A minibinder and its variants against a carboxymuconolactone decarboxylase-like protein

The starting design is an 86-residue minibinder that rests its third and fourth helices, and the loop between them, against a carboxymuconolactone decarboxylase-like domain-containing protein from Actinomycetes. All structures and binding outcomes here come from computation, and none from measurement.

Target sequence: MAAGDHGLGGRLPLVDPAALTPAQQPFYDAAMEEQYPWSQRAGFQFVTEDRRLIGPYNAFLRRPEVSEKFQEFAKAASRHSSLSPQLCEVVILAVGSAWGSDYEVYAHRILAQVAGVTADDAAAMAAGRSPGKLGREAELVFALVRQLTVEHHVDRTLYDEARSVFGEQGLVDIAALTGVYLTVSSVLNLFAVPAPE

Starting binder sequence: SYTEEDFDEFQEFLEELVELYLAGRYDDALELIEENGYSFDELKEAAFEAKNWISDNYDEGSGEFNYFEYLFFFLYALISYLEANQ

Predicted complex (target, then binder):
């Protein structure tokens, strides 16, 4: 990994909470209130010991006005999704493995296993391979998202099967979540954000 | 039709299940599920019904919605654990 000079921020210095601007403060506070407790429960790192945000949230602080709206979209996508927590993690790992986004894969291998994905399947998806034990729905979601993110075109046979299983609403749910994590992957890769050790 | 009372009762049930799961009391959680007459598939269906209700009745990002999503996520963790060990 080509990390920059800023440790867990990659190319971006980690923002000191004591130096947050008034525009940054509400975004930081929301992340600490809403996402940090999940990370503690799931067992992945979200902050440094001195409470500096890591991962994509360090980068998001640089444009809190846009990042706040992105978080609203991400929440809406989750709120109305027909996808189980397991299938959501399949989407996320399919995107993260396609882009080689180290922090994203790190956090979501852990979250996937908490949601009940086996360690073998989480590792397979992190390496870009289809899950073997989650069943046909997970295989379809993984394949669909991989075609969207790697080939940028979905085969008609795959589309037809996915539509029959998920319906048009479910397909939009999959696409919306894919878009959320393409945005996250873009930020992580642009700034070479590493996984914690 | 699904009511606030239906949601409140189901959320209390989920709170108990998730608390047992997080405490490692898996047999107690399974017993509670069975005592309430749920198969795992029925429990998943009930959880989505509750999710749909709270999505319709609370603002996105509200404390009530965020708390329910926490319960929803960890319910799936519990069910997956139980399925793998039954």
């Amino acid at each position: 990994m080509a990390a920059g000079d800023h440790g867990l921020g990659g190319r971006l210095p980690l923002v000191d909470p004591a130096a947050l601007t008034p525009a940054q403060q509400p975004f930081y506070d929301a992340a600490m209130e809403e996402q940090y407790p999940w990370s503690q429960r799931a067992g992945f790192q979200f902050v440094t010991e001195d409470r500096r945000l890591i991962g994509p949230y360090n980068a998001f602080l640089r444009r809190p006005e846009v990042s706040e709206k992105f978080q609203e979209f991400a929440k809406a996508a989750s709120r109305h999704s027909s996808l189980s927590p397991q299938l959501c993690e399949v989407v996320i790992l399919a995107v993260g493995s396609a882009w080689g986004s180290d922090y994203e894969v790190y956090a979501h291998r852990i979250l996937a296993q908490v949601a009940g994905v086996t360690a073998d399947d989480a590792a397979a998806m992190a390496a870009g391979r289809s899950p073997g034990k989650l069943g046909r729905e997970a295989e379809l979601v993984f394949a669909l998202v991989r075609q969207l993110t790697v080939e940028h075109h979905v085969d008609r046979t795959l589309y037809d099967e996915a539509r029959s299983v998920f319906g048009e609403q479910g397909l939009v749910d999959i696409a919306a979540l894919t878009g959320v994590y393409l945005t996250v992957s873009s930020v992580l890769n642009l700034f070479a954000v590493p996984a914690p050790e | 039709s699904y009511t606030e009372e239906d949601f409140d009762e189901f959320q209390e049930f989920l709170e108990e299940l998730v608390e047992l799961y997080l405490a490692g009391r898996y047999d107690d959680a399974l017993e509670l599920i069975e005592e309430n007459g749920y198969s795992f598939d029925e429990l998943k269906e009930a959880a989505f019904e509750a999710k749909n209700w709270i999505s319709d009745n609370y603002d996105e990002g509200s404390g009530e919605f965020n708390y329910f999503e926490y319960l929803f996520f960890f319910l799936y963790a519990l069910i997956s654990y139980l399925e793998a060990n039954q």

The binder's third helix follows the target from Ser78 to Ser82, and binder residues Lys51, Ser55, Tyr58 and Phe65 gather around the target's Arg79. The fourth helix lies across the target's Trp38, Arg41, Pro85, Leu111, Val114 and Ala115. Each variant is made from, and compared with, the best design so far, called the reference.

1. Glutamate 60, a binder loop residue touching the target's Lys75 and Ala76, is mutated to aspartate. The variant ranks about the same, so the reference stays. Asp60 forms a salt bridge with target Arg79, while binder Ser80 loses a hydrogen bond to the backbone of target Ala115. The changes may offset each other.

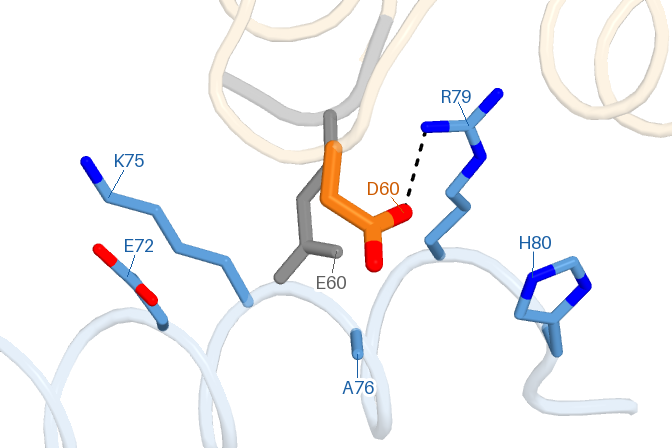
Glutamate 60 to aspartate, with the old side chain gray, the new one orange and target residues, including Lys75, Ala76 and Arg79, blue. Only one of the repeated predictions is pictured each time, with dashes for its possible hydrogen bonds; the text goes by what most predictions agree on, which may be fewer bonds.

2. The same loop position beside target Lys75 and Ala76 changes from glutamate 60 to asparagine. Predicted affinity hardly moves, and the mutation is not kept. Asn60 still touches Ala76, although the backbone of binder Ser55 loses its hydrogen bond to target Arg79. A negative charge seems unnecessary here.

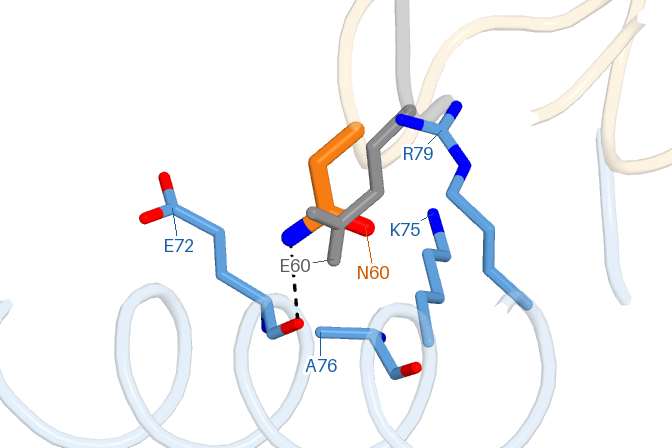
Glutamate 60 to asparagine, beside target Glu72, Lys75, Ala76 and Arg79.

3. In the binder's third helix, isoleucine 54 to alanine replaces a residue with no lasting target contact. This variant ranks higher and becomes the reference. Ala54 only grazes target Arg79, but the backbone of binder Asp59 gains a hydrogen bond to that arginine. Removing a bulky, branched side chain may let the neighbouring loop settle against the target.

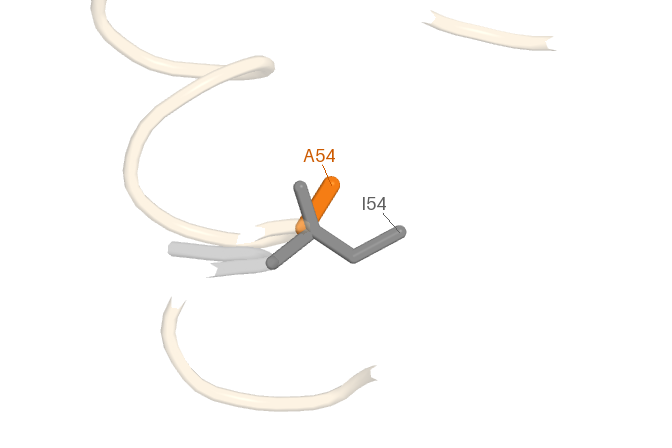
Isoleucine 54 to alanine, with no target residue near enough to be drawn.

4. The mutation phenylalanine 73 to methionine alters a fourth-helix residue nestled among target Trp38, Pro85, Leu111, Val114 and Ala115. The modelled interaction is about as strong as before, leaving the reference unchanged. Met73 reaches all of these except Leu111, and binder Lys51 loses its hydrogen bond to the backbone of target Ser81. A long, flexible hydrophobic chain can apparently stand in for the ring.

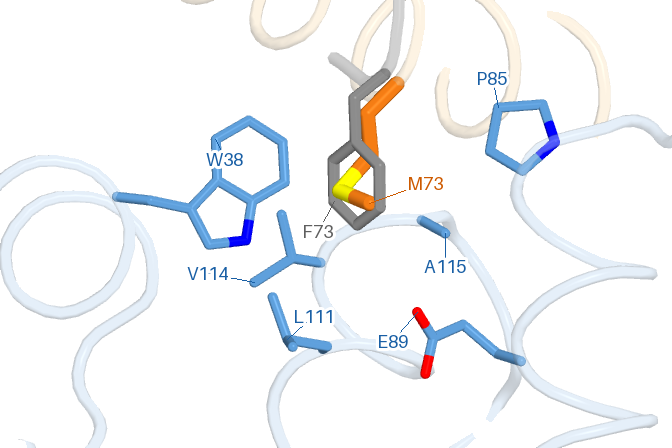
Phenylalanine 73 to methionine, among target Trp38, Pro85, Leu111, Val114 and Ala115.

5. This variant combines aspartate 59 to proline with tyrosine 70 to glutamine. The aspartate's backbone bonds to target Arg79, and the tyrosine lies against target Arg41. Predicted affinity is lower, and both mutations are dropped. The binder cannot be placed reliably, so its new contacts are unknown. Proline may distort the loop, or glutamine may cover less surface than the ring did.

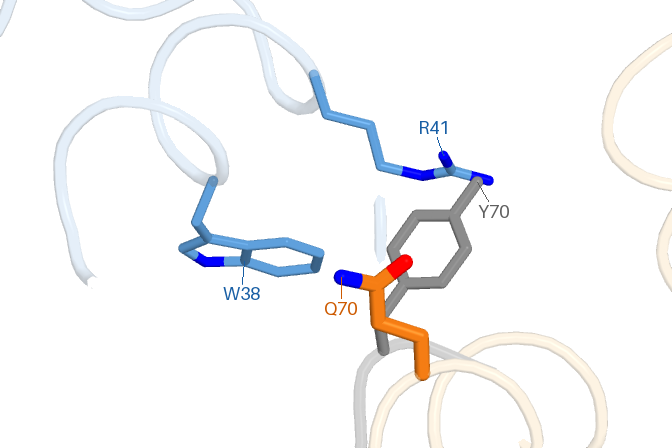
Tyrosine 70 to glutamine, near target Trp38 and Arg41.

6. Binder glutamate 69, which hydrogen-bonds to target Ser78, is mutated to tyrosine. The modelled interaction gets weaker, so the glutamate stays. Tyr69 leans on target Arg79, and binder Ser55 and Tyr58 lose hydrogen bonds to that residue. Binder Lys51 shifts from the target backbone at Ser78 to Arg79, and binder Phe74 meets target Trp38. The new ring probably disturbs the arrangement around the arginine.

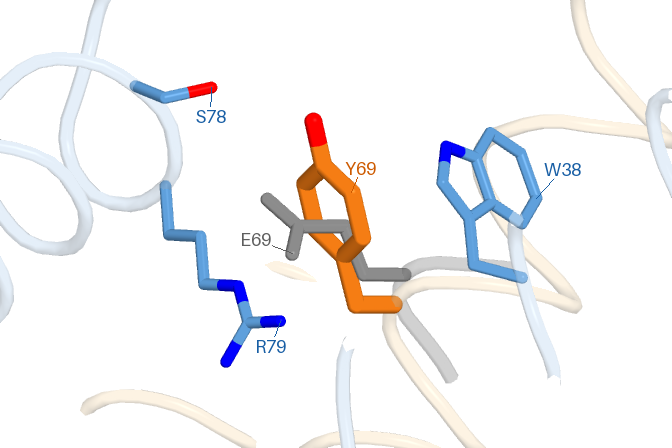
Glutamate 69 to tyrosine, with target Trp38, Ser78 and Arg79.

7. Two binder neighbours change together, glutamate 69 to methionine and tyrosine 70 to tryptophan. The old residues contact target Ser78 and Arg41, respectively. The result is expected to be a weaker binder and is set aside. No dependable bound structure emerges. Either the lost charge or the larger ring could be responsible.

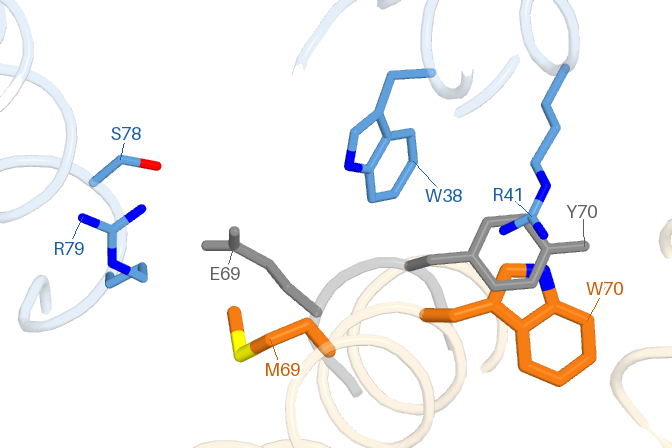
Glutamate 69 to methionine and tyrosine 70 to tryptophan, with target Trp38, Arg41, Ser78 and Arg79.

8. With phenylalanine 73 to leucine, the binder changes the residue facing the target's hydrophobic patch around Trp38, Pro85 and Val114. The variant ranks far lower and is discarded. Its placement is uncertain, but the contrast with methionine suggests that hydrophobicity alone is insufficient. Shorter, branched leucine may lack the reach or shape for this patch.

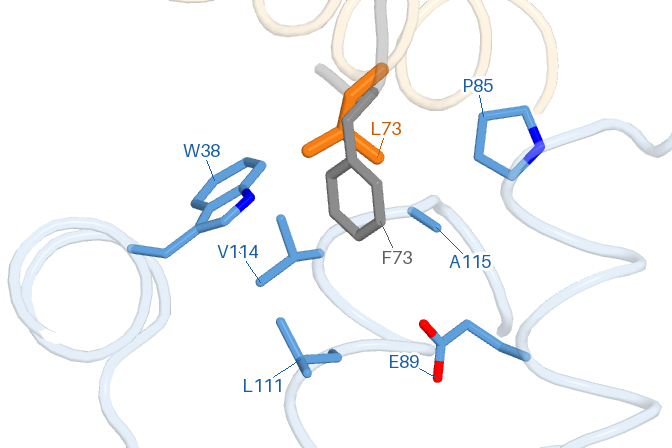
Phenylalanine 73 to leucine, among target Trp38, Pro85, Leu111, Val114 and Ala115.

9. The mutation serine 55 to glutamate falls on a third-helix residue hydrogen-bonded to target Arg79. Predicted affinity is much lower, and the reference holds. The model settles on no trustworthy binding position. Although an acid can pair with arginine, this site lies close to the target's backbone and may have no room for a long, charged side chain.

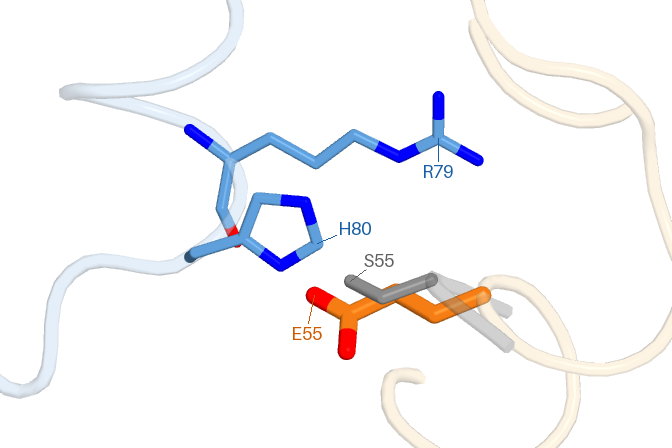
Serine 55 to glutamate, beside target Arg79 and His80.

10. Here phenylalanine 48 to glutamine accompanies glutamate 69 to asparagine. In the reference, the ring rests on target Ser82 and the acid bonds to target Ser78. The modelled interaction gets far weaker, and neither mutation is kept. With the bound arrangement unresolved, lost packing at position 48 and lost charge at position 69 are both possible causes.

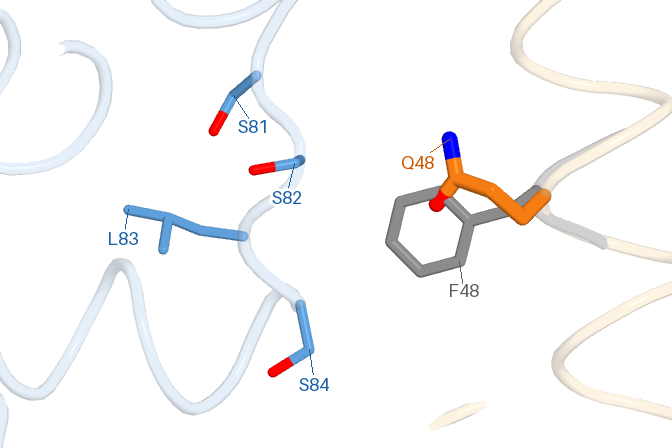
Phenylalanine 48 to glutamine, with the variant laid onto the earlier design's pose beside target Ser81, Ser82, Leu83 and Ser84.

11. On the binder's fourth helix, phenylalanine 74 to glutamine replaces a ring that touches target Val114. This variant ranks far higher and is the new reference. Gln74 only brushes Val114, but binder Phe48 gains contact with target Ser84, binder Tyr70 reaches Val114, and binder Asn66 bonds to the backbone of target Glu34. Hydrogen bonds from binder Lys51 to target Ser81 and from binder Glu69 to target Ser78 disappear, so neither seems essential. Removing the ring may let the whole helix seat better.

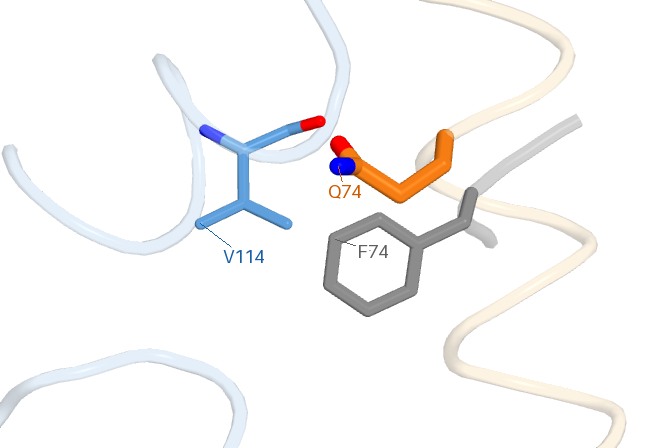
Phenylalanine 74 to glutamine, next to target Val114.

12. The mutation phenylalanine 73 to tyrosine adds a hydroxyl to a binder ring that now touches target Trp38, Pro85, Glu89, Val114 and Ala115. Predicted affinity is higher, and the mutation is carried forward. Tyr73 keeps these contacts, reaches target Leu111 and hydrogen-bonds to Glu89, although the backbone of binder Ser55 loses its bond to target Arg79. Tyrosine likely suits a hydrophobic patch that also offers a carboxylate to its hydroxyl.

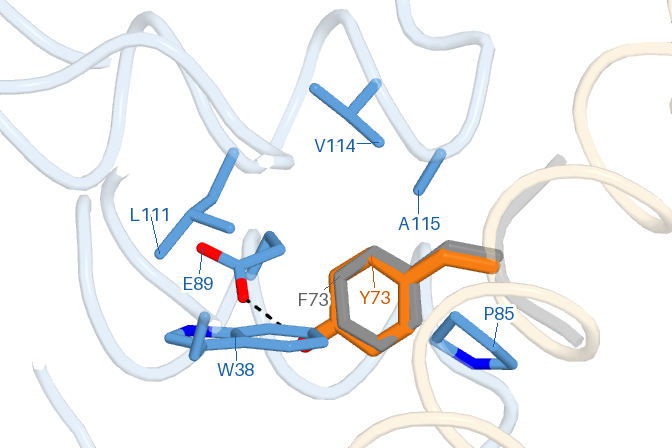
Phenylalanine 73 to tyrosine, among target Trp38, Pro85, Glu89, Leu111 and Val114.

13. Two binder charges are reversed, lysine 51 to glutamate and glutamate 60 to lysine. In this reference, Lys51 bonds to the target backbone at Ser78 and Ser81 and lies along Arg79, while Glu60 skims target Glu34, Glu72, Lys75 and Arg79. The variant ranks lower and is not kept. Glu51 makes only faint contact, Lys60 bonds through its backbone to target Lys75, and binder Ser55 loses its bond to the Arg79 backbone. Glutamate cannot donate hydrogen bonds to backbone carbonyls as lysine does, a plausible cause that this pairing does not isolate.

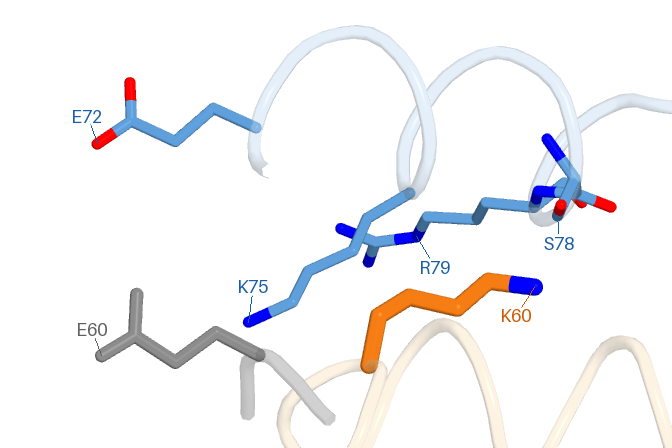
Glutamate 60 to lysine, near target Glu72, Lys75, Ser78 and Arg79.

14. Binder tyrosine 73, which covers the hydrophobic patch and bonds to target Glu89, is mutated to glycine. This is expected to be a much weaker binder, so tyrosine remains. The complex cannot be modelled with confidence. Glycine presumably leaves the patch uncovered and may also loosen the helix.

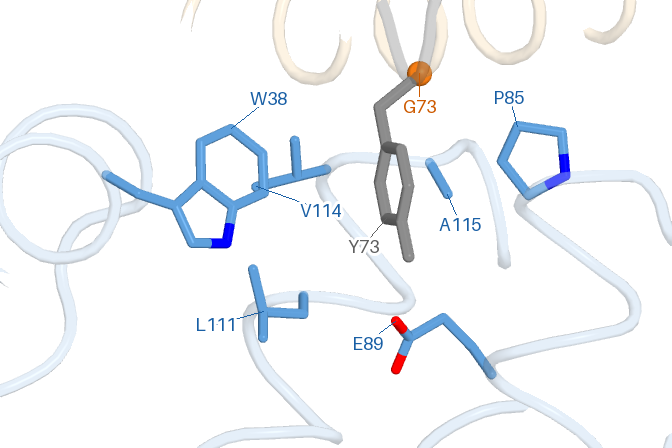
Tyrosine 73 to glycine, among target Trp38, Pro85, Glu89, Leu111 and Val114.

15. Beside target Val114, the binder changes from glutamine 74 to methionine. Predicted affinity is essentially unchanged, and glutamine is retained. Met74 meets Val114 only lightly, the backbone of binder Ser55 regains its bond to target Arg79, and binder Glu60 rests on target Lys75. Since polar and nonpolar chains fare alike, the earlier gain here probably came from shedding the rigid ring.

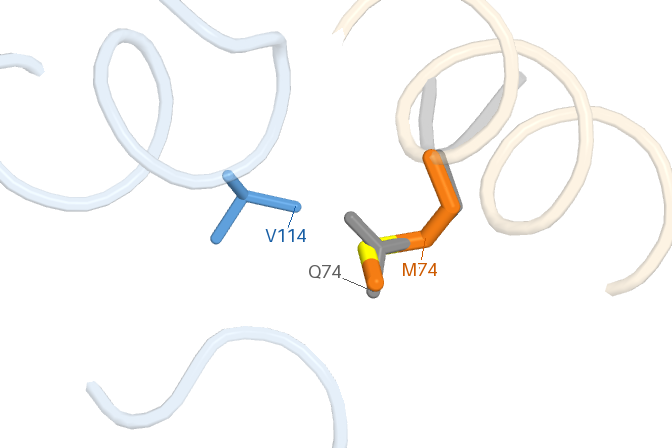
Glutamine 74 to methionine, next to target Val114.

16. This variant pairs serine 55 to alanine with phenylalanine 72 to arginine. The serine bonds to the backbone of target Arg79, and the phenylalanine touches target Pro85. The modelled interaction gets stronger, and both mutations enter the reference. Ala55 sits against Arg79 and Arg72 against Pro85. Binder Lys51 moves a hydrogen bond from the target backbone at Ser78 to Arg79, while binder Phe48 leaves target Leu83 and Ser84. Alanine may fit the tight space while favoring the helix, and arginine may offer packing with a water-friendly tip, but neither can be credited alone.

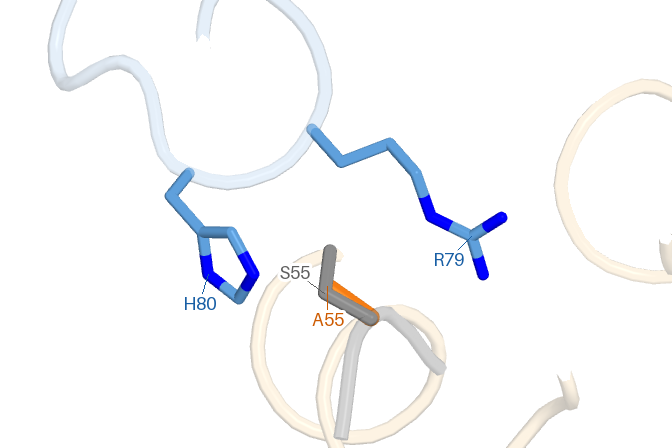
Serine 55 to alanine, beside target Arg79 and His80.

17. In the binder's loop, tyrosine 58 to aspartate changes a residue whose backbone bonds to target Arg79. The variant ranks about level with the reference, which stays. Asp58 forms a salt bridge with Arg79 in place of the backbone bond, apparently an even trade.

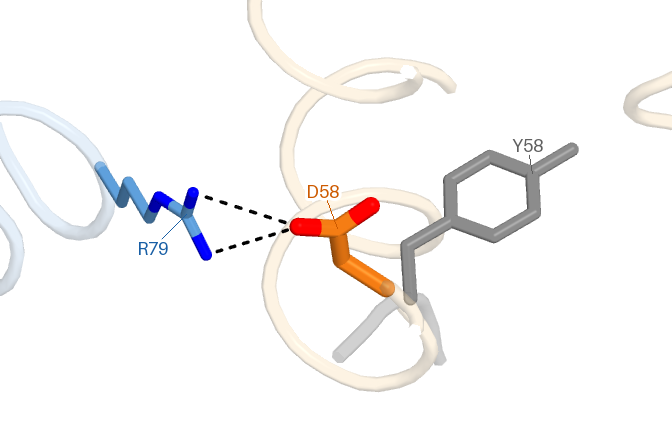
Tyrosine 58 to aspartate, near target Arg79.

18. Binder alanine 54, in glancing contact with target Arg79, is mutated to aspartate. Predicted affinity is much the same, and alanine is kept. Asp54 has no persistent target contact. Binder Lys51 regains its bond to target Ser78, and binder Glu60 pairs with target Lys75. Meanwhile, binder Tyr58 exchanges its Arg79 hydrogen bond for packing, and binder Asn66 releases target Glu34. These shifts may cancel out.

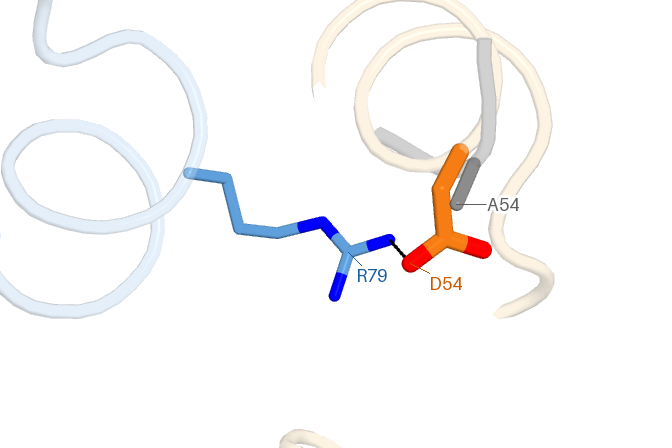
Alanine 54 to aspartate, near target Arg79.

The best design overall is variant 16, which ranks far higher than the start and has a confidently predicted interface. It carries isoleucine 54 to alanine, serine 55 to alanine, phenylalanine 72 to arginine, phenylalanine 73 to tyrosine and phenylalanine 74 to glutamine.

Final binder sequence: SYTEEDFDEFQEFLEELVELYLAGRYDDALELIEENGYSFDELKEAAFEAKNWAADNYDEGSGEFNYFEYLRYQLYALISYLEANQ

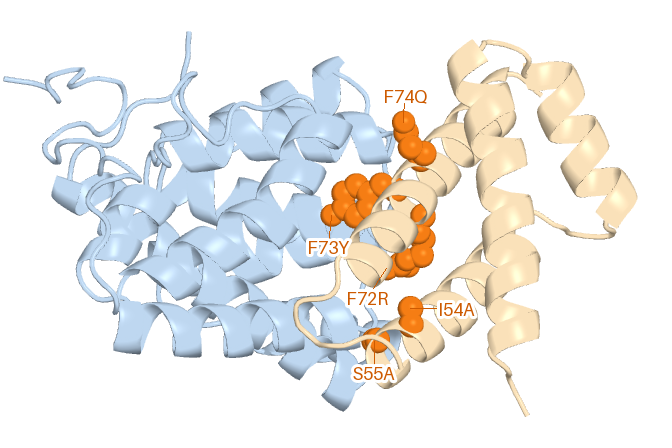
The whole final complex, with the target pale blue, the binder pale orange and the side chains that differ from the start as orange spheres.

Against this target, the predictions favor a binder that engages two areas. One is the patch formed by target Trp38, Pro85, Leu111, Val114 and Ala115. Of the residues tried at binder position 73, tyrosine serves it best and also bonds to target Glu89. Phenylalanine and methionine are workable, whereas leucine and glycine rank far lower. Next door, position 74 does better with flexible glutamine or methionine than with phenylalanine, and position 72 accommodates arginine.

The other area is target Arg79 and the backbone around it. Here the predictions favor a hydrogen-bond donor such as lysine at binder position 51, a short side chain at 54 and a small, uncharged one at 55. They argue against glutamate at 55 and tyrosine at 69. Keeping binder Phe48, Lys51 and Tyr70 is prudent, though each was changed only alongside another mutation. Extra salt bridges from loop positions 58 and 60 bring no clear predicted gain, which suggests that close fit matters more on this surface than added charge pairs.